# Shaping a minibinder for a PX domain-containing protein

Target, a PX domain-containing protein from jawed vertebrates (possibly one domain of it): MFPNNLDIEEFITIRVQDPRLQNEGTWTSYVDYKIFLHTNSKAFTAKTSCVRRRYREFAWLRKKLQKNAGLVPVPTLPGKLPFLVGSNEDFIERRRQGLQQFLEQTVQNMVLLSDSQLHLFLQSQLTLTEIEACVQGRRPYTAAEAILNYAMSNQGWAQEEIPSS

Starting minibinder, 86 residues: ENIEKLQEDMKKMAEKFGDKLLGIDGSKFVKAKPDSPEYYEKLKEIRKKVLEKDVSTIVDDEEYLAHQRMKKVTNELIKDYEEKNS

Backbone model:
Amino acid sequence: MFPNNLDIEEFITIRVQDPRLQNEGTWTSYVDYKIFLHTNSKAFTAKTSCVRRRYREFAWLRKKLQKNAGLVPVPTLPGKLPFLVGSNEDFIERRRQGLQQFLEQTVQNMVLLSDSQLHLFLQSQLTLTEIEACVQGRRPYTAAEAILNYAMSNQGWAQEEIPSS
Amino acid sequence: ENIEKLQEDMKKMAEKFGDKLLGIDGSKFVKAKPDSPEYYEKLKEIRKKVLEKDVSTIVDDEEYLAHQRMKKVTNELIKDYEEKNS
């Protein structure tokens, strides 16, 4: 009799992709990014999610993680670039790569994964103010409920998200 | 290539970003009359500050994109003034 090997290796696939230049051709242009997450890890409420965040929101997240992490090192964000950046597209692509590395490293850390703000950032469309209110118990729903509600309301795009090489 | 749009954008950017990015009082730029020698001298001052700025120190994406647009807009506005007054 062979043992039933039901232990499936946990995986977390997280990508920062599809940078979008918003308000193009204006004096208030900015960039946001699509965060795609697909996982079988029980640490996450939804197995697949897709949310858009801008750099300023990643900076907020890192600050919150750093405040709660105690002595655990929090991954760095892309910041100053020591080499010349030749174009807006070069700036955006280098930023995208650094943001992906930040998230990849963050989700590999069990202490950082315990922070409800990380999960709301990755798997809900709550604003940063709403995330803060939720984790402080100032909303009539839990972090898990907010994430499930978003996953249910956003089924169409989640089903259409196809990983590409 | 609408000069009036470029002038409006320059006023907005100088007002919002001038202090933080360039260390200038953007409100004084906004008050100068377009096509005046005073406006032209202020445009040259802003262009100097924009070119002196070490872009590698700009972390925020909105600020980076505004800096790049200010560079383009000041060059075009200075060129326009010089063509009209040469």
């Amino acid at each position: 009799m062979f043992p039933n090997n039901l232990d499936i290796e946990e995986f977390i696939t997280i990508r920062v992709q599809d940078p979008r230049l918003q308000n193009e051709g204006t004096w208030t242009s900015y960039v946001d990014y699509k965060i795609f997450l697909h996982t079988n890890s029980k640490a996450f409420t939804a197995k697949t999610s897709c949310v858009r965040r801008r750099y300023r929101e990643f900076a907020w997240l890192r600050k919150k993680l750093q405040k709660n992490a105690g002595l655990v090192p929090v991954p760095t964000l892309p910041g100053k670039l020591p080499f010349l950046v030749g174009s807006n597209e070069d700036f955006i692509e280098r930023r995208r790569q650094g943001l992906q590395q930040f998230l990849e490293q963050t989700v590999q850390n069990m202490v950082l994964l315990s922070d409800s703000q990380l999960h709301l950032f990755l798997q809900s469309q709550l604003t940063l103010t709403e995330i803060e209110a939720c984790v402080q118990g100032r909303r009539p729903y839990t972090a898990a409920e907010a994430i499930l509600n978003y996953a249910m309301s956003n089924q169409g795009w989640a089903q259409e998200e196809i990983p590409s090489s | 290539e609408n000069i009036e749009k470029l002038q409006e954008d320059m006023k907005k950017m100088a007002e919002k970003f001038g202090d933080k990015l360039l260390g200038i009082d953007g409100s004084k730029f906004v008050k100068a009359k377009p096509d005046s020698p005073e406006y032209y001298e202020k445009l040259k001052e802003i262009r100097k500050k924009v070119l002196e700025k070490d872009v590698s120190t700009i972390v925020d994406d909105e600020e980076y994109l505004a800096h790049q647009r200010m560079k383009k807009v000041t060059n075009e506005l200075i060129k326009d003034y010089e063509e009209k007054n040469s």

The target site combines a loop carrying Trp27, strand residues Leu21, Tyr30 and Val31, a helical patch around Asn88 and Phe91, and the positively charged Arg54 and Arg56. The binder lays helix 1 against the tryptophan and meets the rest with helix 4 and the preceding loop.

Every structure and binding effect here is a computed prediction, not an experimental finding. All edits are to the binder, and each variant is built from and compared with the running best.

## Helix 4 and its neighbours

Binder Tyr64 touches target Asn88 and Phe91, binder Leu65 touches target Leu21, Ser29, Tyr30 and Asn88, and binder Glu76 has no steady contact. Is it favourable to change tyrosine 64 to leucine, leucine 65 to phenylalanine and glutamate 76 to isoleucine?

It is predicted to be strongly favourable, and this variant becomes the running best. Leu64 keeps target Phe91, Phe65 reaches target Val31, and binder Gln68 and Glu62 gain hydrogen bonds to target Asn88 and Thr28, respectively. The new ring may fill the strand surface better, though the edits share the credit.

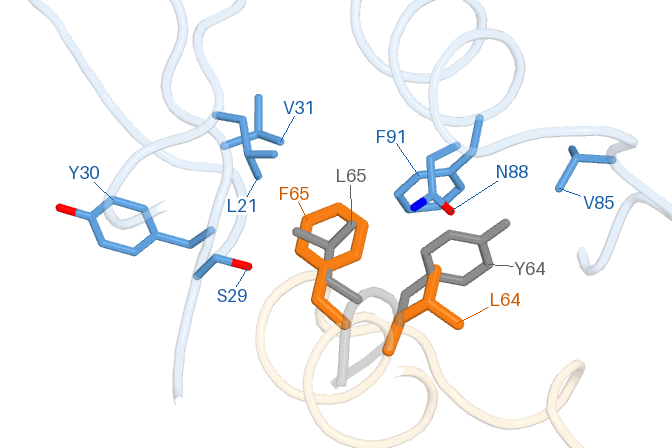
Leucine 65 to phenylalanine and tyrosine 64 to leucine, with old side chains gray, new ones orange, and target residues including Tyr30, Val31 and Phe91 blue. Dashes in these pictures mark polar contacts in a single prediction; the text goes by what most predictions agree on, which may be fewer bonds.

Binder Lys16 lies against target Trp27, and binder Gln68 bonds to target Asn88. Does changing lysine 16 to leucine and glutamine 68 to asparagine raise binding?

It doesn't; predicted binding falls sharply. Leu16 still meets the tryptophan, but binder Asp9 and Arg69 stop resting against it, and Asn68 has no steady partner. One carbon shorter than glutamine, asparagine probably cannot span the gap.

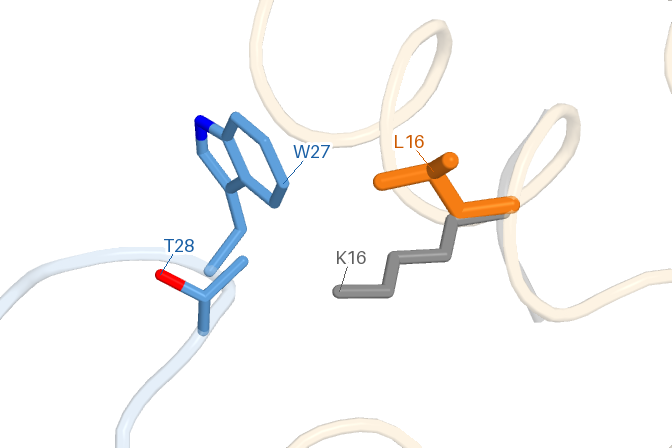
Lysine 16 to leucine, beside target Trp27 and Thr28.

Binder Glu62 bonds to target Thr28 and forms salt bridges with target Arg54 and Arg56, while binder Leu64 touches target Phe91. Do glutamate 62 to arginine and leucine 64 to methionine give better affinity than the running best has?

No, predicted affinity is far poorer, and the binder cannot be placed reliably. Setting a positive charge against two arginines is the likely problem, although methionine may contribute.

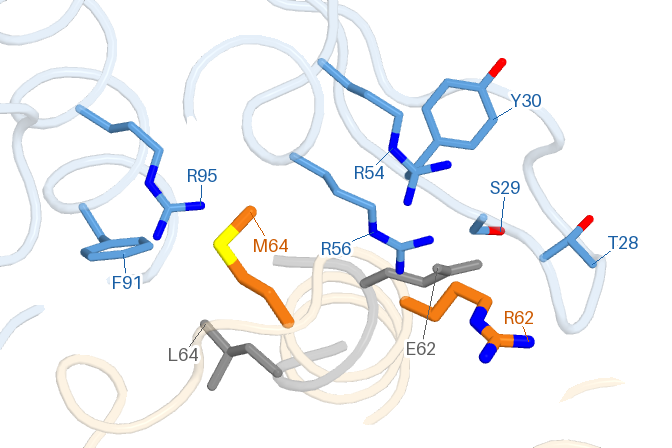
Glutamate 62 to arginine and leucine 64 to methionine, with target Arg54, Arg56 and Phe91.

Binder Asp9 rests on target Trp27, and binder Leu64 on target Phe91. With aspartate 9 to phenylalanine and leucine 64 to tryptophan, would the complex be more or less stable?

Less stable, as modelled. Phe9 finds no steady contact, and binder Lys12 also leaves target Trp27. Trp64 touches target Val85 and Phe91 and bonds to target Asn88, while binder Gln68 loses its bond there. The larger ring's gains apparently fail to cover the losses.

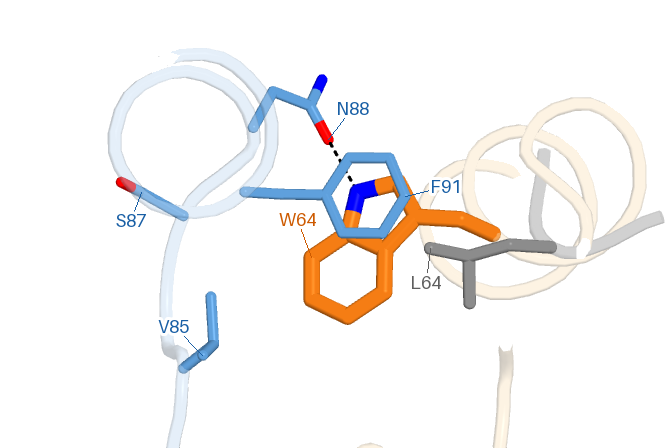
Leucine 64 to tryptophan, among target Val85, Asn88 and Phe91.

## The strand surface and the arginines

Binder Phe65 sits against target Leu21, Tyr30, Val31 and Asn88, and binder Asp9 against target Trp27. Are aspartate 9 to isoleucine and phenylalanine 65 to asparagine favourable or unfavourable?

Very unfavourable in the prediction, which yields no dependable arrangement. A small polar amide is probably a poor substitute for a ring on this largely hydrophobic surface, but the two edits cannot be separated.

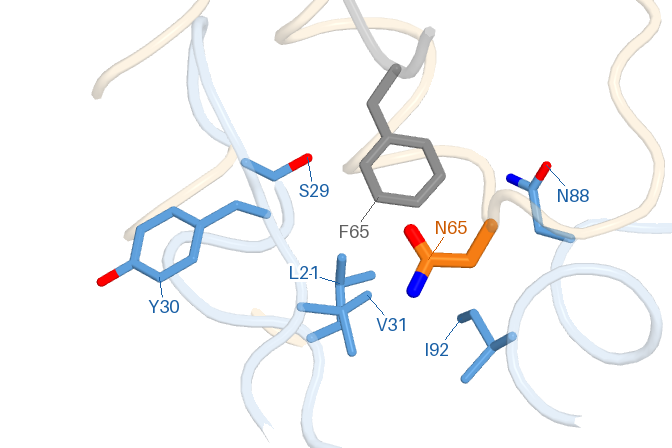
Phenylalanine 65 to asparagine, overlaid on the earlier pose near target Leu21, Tyr30 and Val31.

Binder Lys12 touches target Trp27. Binder Val59 touches target Tyr55 and Gly79, its backbone bonding to target Arg95, and binder Glu62 holds target Thr28, Arg54 and Arg56. Do lysine 12 to isoleucine, valine 59 to threonine and glutamate 62 to aspartate raise binding?

They don't; they lower predicted binding greatly and leave the binder's position uncertain. Aspartate keeps the charge but may lack the reach, and either other edit could also matter.

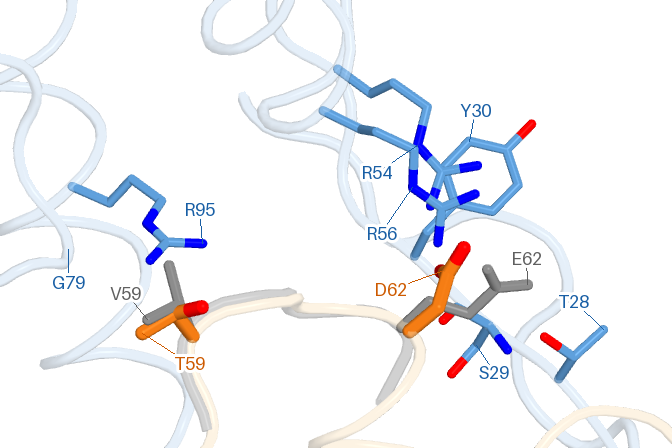
Glutamate 62 to aspartate and valine 59 to threonine, overlaid on the earlier pose with target Arg54, Arg56 and Gly79.

Binder Asp60 forms a salt bridge with target Arg56, and binder Phe65 covers the target's strands. Do aspartate 60 to serine and phenylalanine 65 to leucine improve affinity over the running best?

No, computed affinity is much poorer, with no trustworthy bound structure. Giving up both a charge pair and some hydrophobic coverage plausibly costs too much.

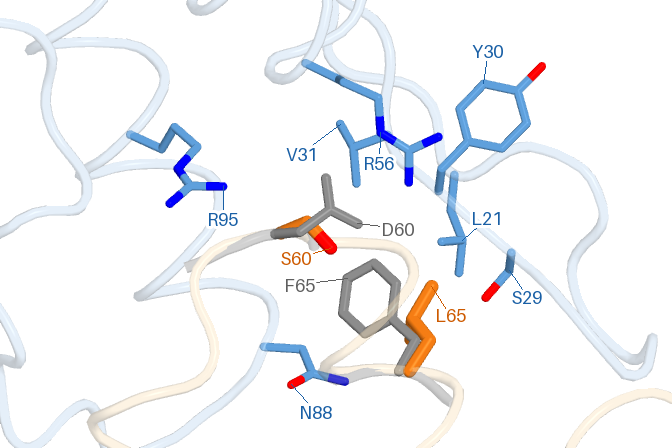
Phenylalanine 65 to leucine and aspartate 60 to serine, overlaid on the earlier pose with target Tyr30, Val31 and Arg56.

Binder Asp61 touches target Tyr30 and Phe91 and bonds to the backbone of target Val31, which binder Phe65 also contacts. Would aspartate 61 to glutamate and phenylalanine 65 to leucine make the complex more or less stable?

Far less stable, by prediction, and no clear binding mode emerges. An extra carbon may spoil the backbone bond's geometry, though losing the ring could suffice.

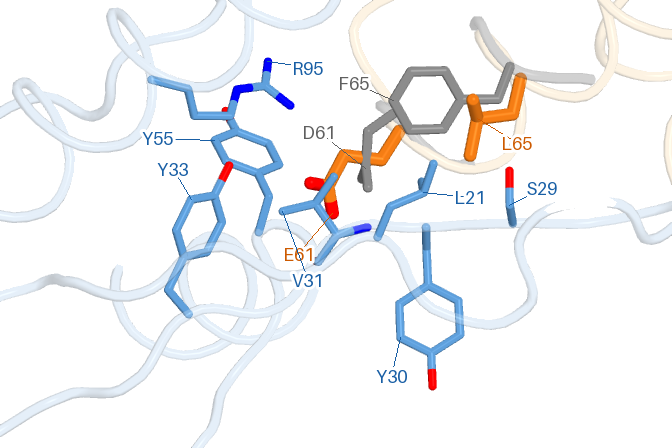
Aspartate 61 to glutamate and phenylalanine 65 to leucine, overlaid on the earlier pose near target Tyr30, Val31 and Tyr55.

## Around target Asn88 and Phe91

Binder Pro34 has no steady contact, while binder Leu64 meets target Phe91 and binder Phe65 meets the strands and target Asn88. Is it favourable to change proline 34 to serine, leucine 64 to tyrosine and phenylalanine 65 to leucine?

It is predicted to be highly unfavourable. Ser34 stays without a partner, Tyr64 and Leu65 resume their starting contacts, and binder Gln68 loses its hydrogen bond. Since binder Ile76 is still present, this reversal suggests that the earlier gain comes mainly from positions 64 and 65.

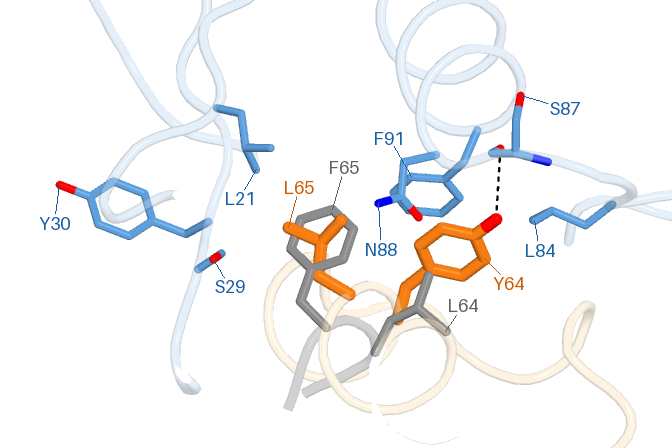
Phenylalanine 65 to leucine and leucine 64 to tyrosine, with target Tyr30, Asn88 and Phe91.

Suppose the binder's leucine on target Phe91 and its ring on the strands trade places, while binder Asp9, on target Trp27, grows longer. Do aspartate 9 to glutamate, leucine 64 to phenylalanine and phenylalanine 65 to leucine give better affinity?

No, expected affinity is far poorer. Glu9 keeps the tryptophan, and Phe64 spreads over target Val85, Ser87, Asn88 and Phe91. However, Leu65 misses target Val31, and binder Glu62 and Gln68 lose hydrogen bonds. Where the ring sits seems to matter more than simply having one.

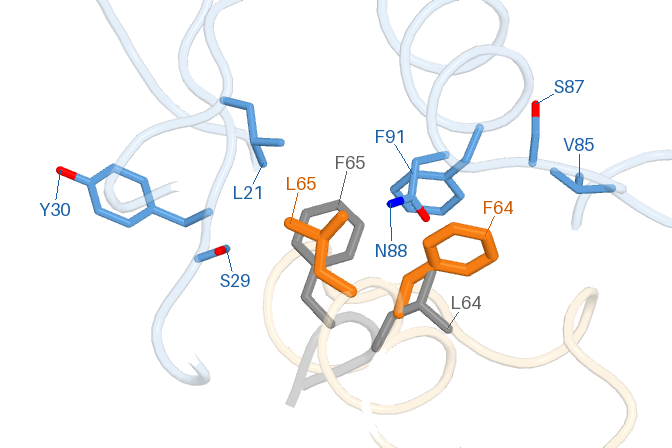
Phenylalanine 65 to leucine and leucine 64 to phenylalanine, with target Tyr30, Val85 and Phe91.

## Helix 1 and the target's loops

Binder Lys16 and Phe17 both lean on target Trp27. With lysine 16 to valine and phenylalanine 17 to tyrosine, would the complex be more or less stable?

More stable, as computed, so both edits enter the running best. Both new residues keep the tryptophan, while binder Glu62 settles against target Thr28 and Arg56, losing its hydrogen bond to the threonine. A compact hydrophobic valine may suit the indole ring, but the contacts do not clearly explain the gain.

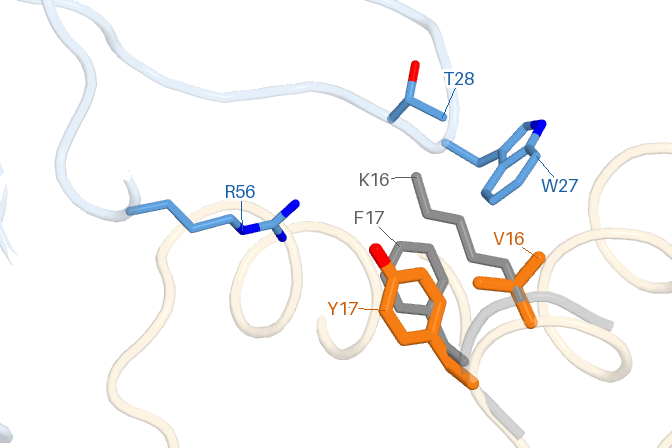
Phenylalanine 17 to tyrosine and lysine 16 to valine, beside target Trp27, Thr28 and Arg56.

Binder Glu1 has no steady contact, and binder Ser56 only grazes target Lys80, Leu81 and Pro82. Do glutamate 1 to methionine and serine 56 to glutamine raise binding?

They don't; modelled binding drops steeply, and the binder's placement becomes unreliable. Serine may occupy a spot with little room for anything longer.

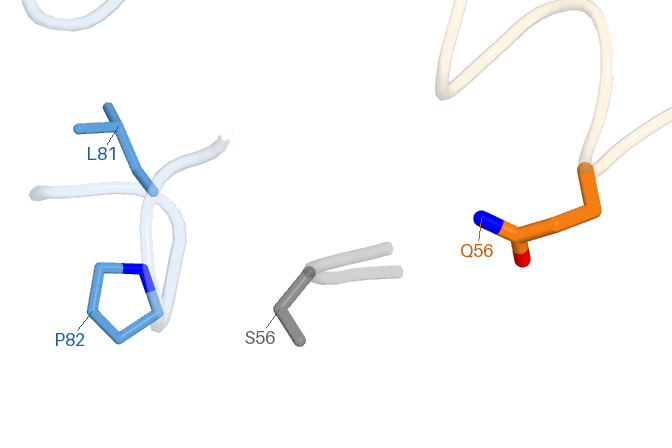
Serine 56 to glutamine, overlaid on the earlier pose by target Leu81 and Pro82.

Binder Asp9 touches target Trp27, binder Val55 has no steady partner, and binder Ser56 skims the loop around target Leu81. Do aspartate 9 to asparagine, valine 55 to leucine and serine 56 to glutamine give better affinity than the running best has?

No, predicted affinity is much poorer, again without a convincing complex. Sharing Gln56 with the previous variant makes that residue the leading suspect, though neither variant isolates it.

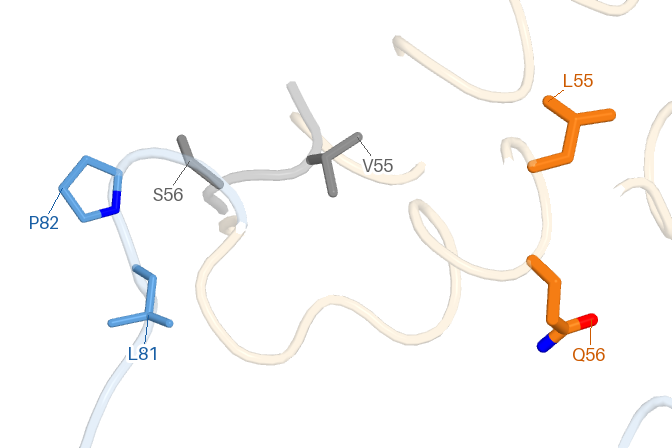
Serine 56 to glutamine and valine 55 to leucine, overlaid on the earlier pose by target Leu81 and Pro82.

Binder Lys5 now has no steady contact, binder Val16 touches target Trp27, and binder Glu62 meets target Thr28 while pairing with target Arg54 and Arg56. Are lysine 5 to leucine, valine 16 to phenylalanine and glutamate 62 to tyrosine favourable or unfavourable?

Strongly unfavourable, the prediction says, and how the chains would meet is unresolved. Tyrosine cannot replace the salt bridges, a likely cause, and the bulk of Phe16 may add to the cost.

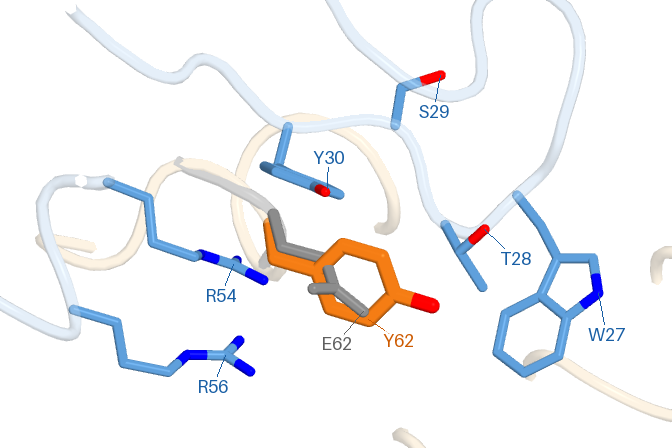
Glutamate 62 to tyrosine, overlaid on the earlier pose with target Thr28, Arg54 and Arg56.

Binder Thr57 brushes target Lys80, while binder Val59 now touches target Tyr55 and Lys80 and bonds through its backbone to target Arg95. Would threonine 57 to aspartate and valine 59 to glutamine make the complex more or less stable?

About equally stable, as modelled, so the running best stays. Asp57 has no steady contact, and Gln59 touches target Gly79 and keeps the backbone bond. That bond needs no particular side chain, which may explain the tolerance.

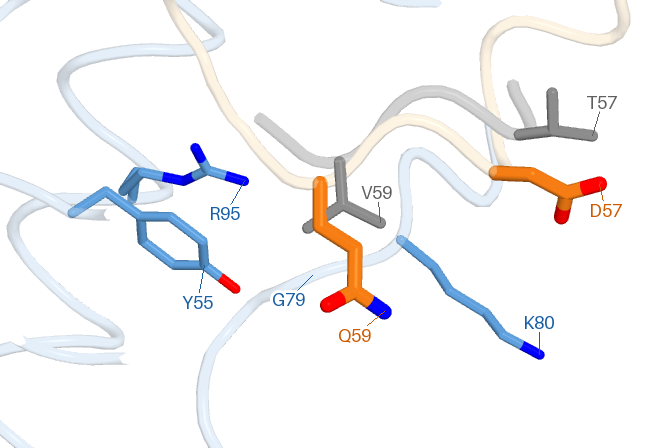
Valine 59 to glutamine and threonine 57 to aspartate, with target Tyr55, Gly79, Lys80 and Arg95.

Binder Asp9 lies on target Trp27, while binder Asp19 and Glu83 make no steady contact. Is it favourable to change aspartate 9 to asparagine, aspartate 19 to lysine and glutamate 83 to lysine?

It is predicted to be favourable, and all three edits are kept. Asn9 stays on the tryptophan, neither lysine finds a steady partner, and binder Tyr17 and Glu62 gain hydrogen bonds to target Thr28. A neutral amide may suit the indole better, or the shift in overall charge may help. Asn9 also appears in a much poorer variant, so it cannot claim the credit alone.

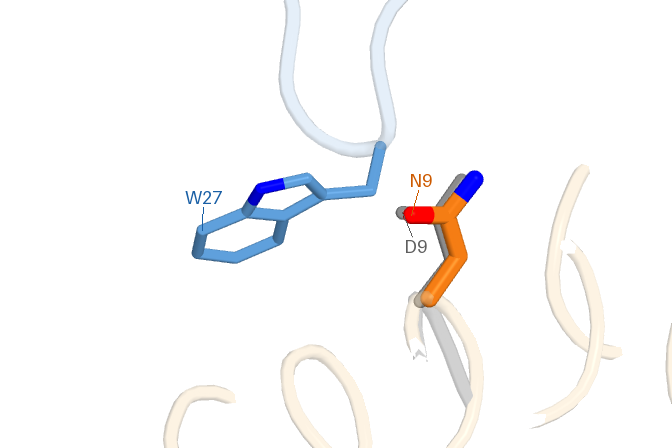
Aspartate 9 to asparagine, beside target Trp27.

## The whole interface

That variant is the overall best, predicted to bind far better than the start. It carries the new residues Asn9, Val16, Tyr17, Lys19, Leu64, Phe65, Ile76 and Lys83.

Its sequence: ENIEKLQENMKKMAEVYGKKLLGIDGSKFVKAKPDSPEYYEKLKEIRKKVLEKDVSTIVDDEELFAHQRMKKVTNILIKDYEKKNS

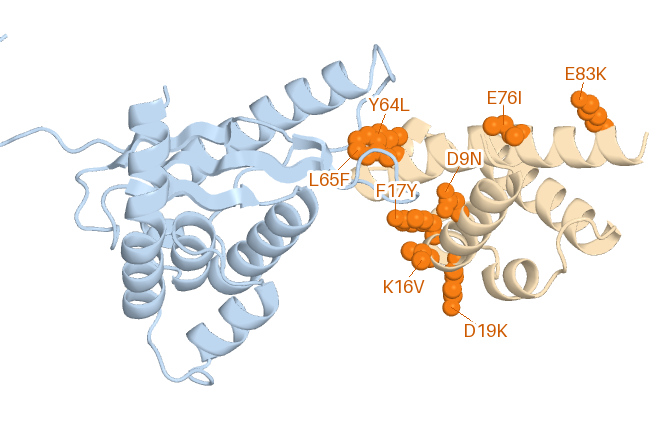
The whole final complex, with the target pale blue, the binder pale orange and side chains that differ from the start as orange spheres.

So what does this target want? The predictions favour phenylalanine at binder position 65, over target Leu21, Tyr30 and Val31, beside a modest leucine at 64 on target Phe91. Around this pair they favour polar groups of suitable length: binder Asp60 and Glu62 for the target's arginines, binder Asp61 for the backbone of target Val31, and binder Gln68 for target Asn88.

They also favour surrounding target Trp27 with binder Asn9, Lys12, Met13, Val16, Tyr17 and Arg69. Binder position 59 appears more forgiving, with its backbone holding target Arg95.

Mostly on the evidence of combined edits, the predictions argue against removing or resizing the binder's acids at 60 to 62, moving the ring from 65 to 64, enlarging 56 or 64, and shortening 68.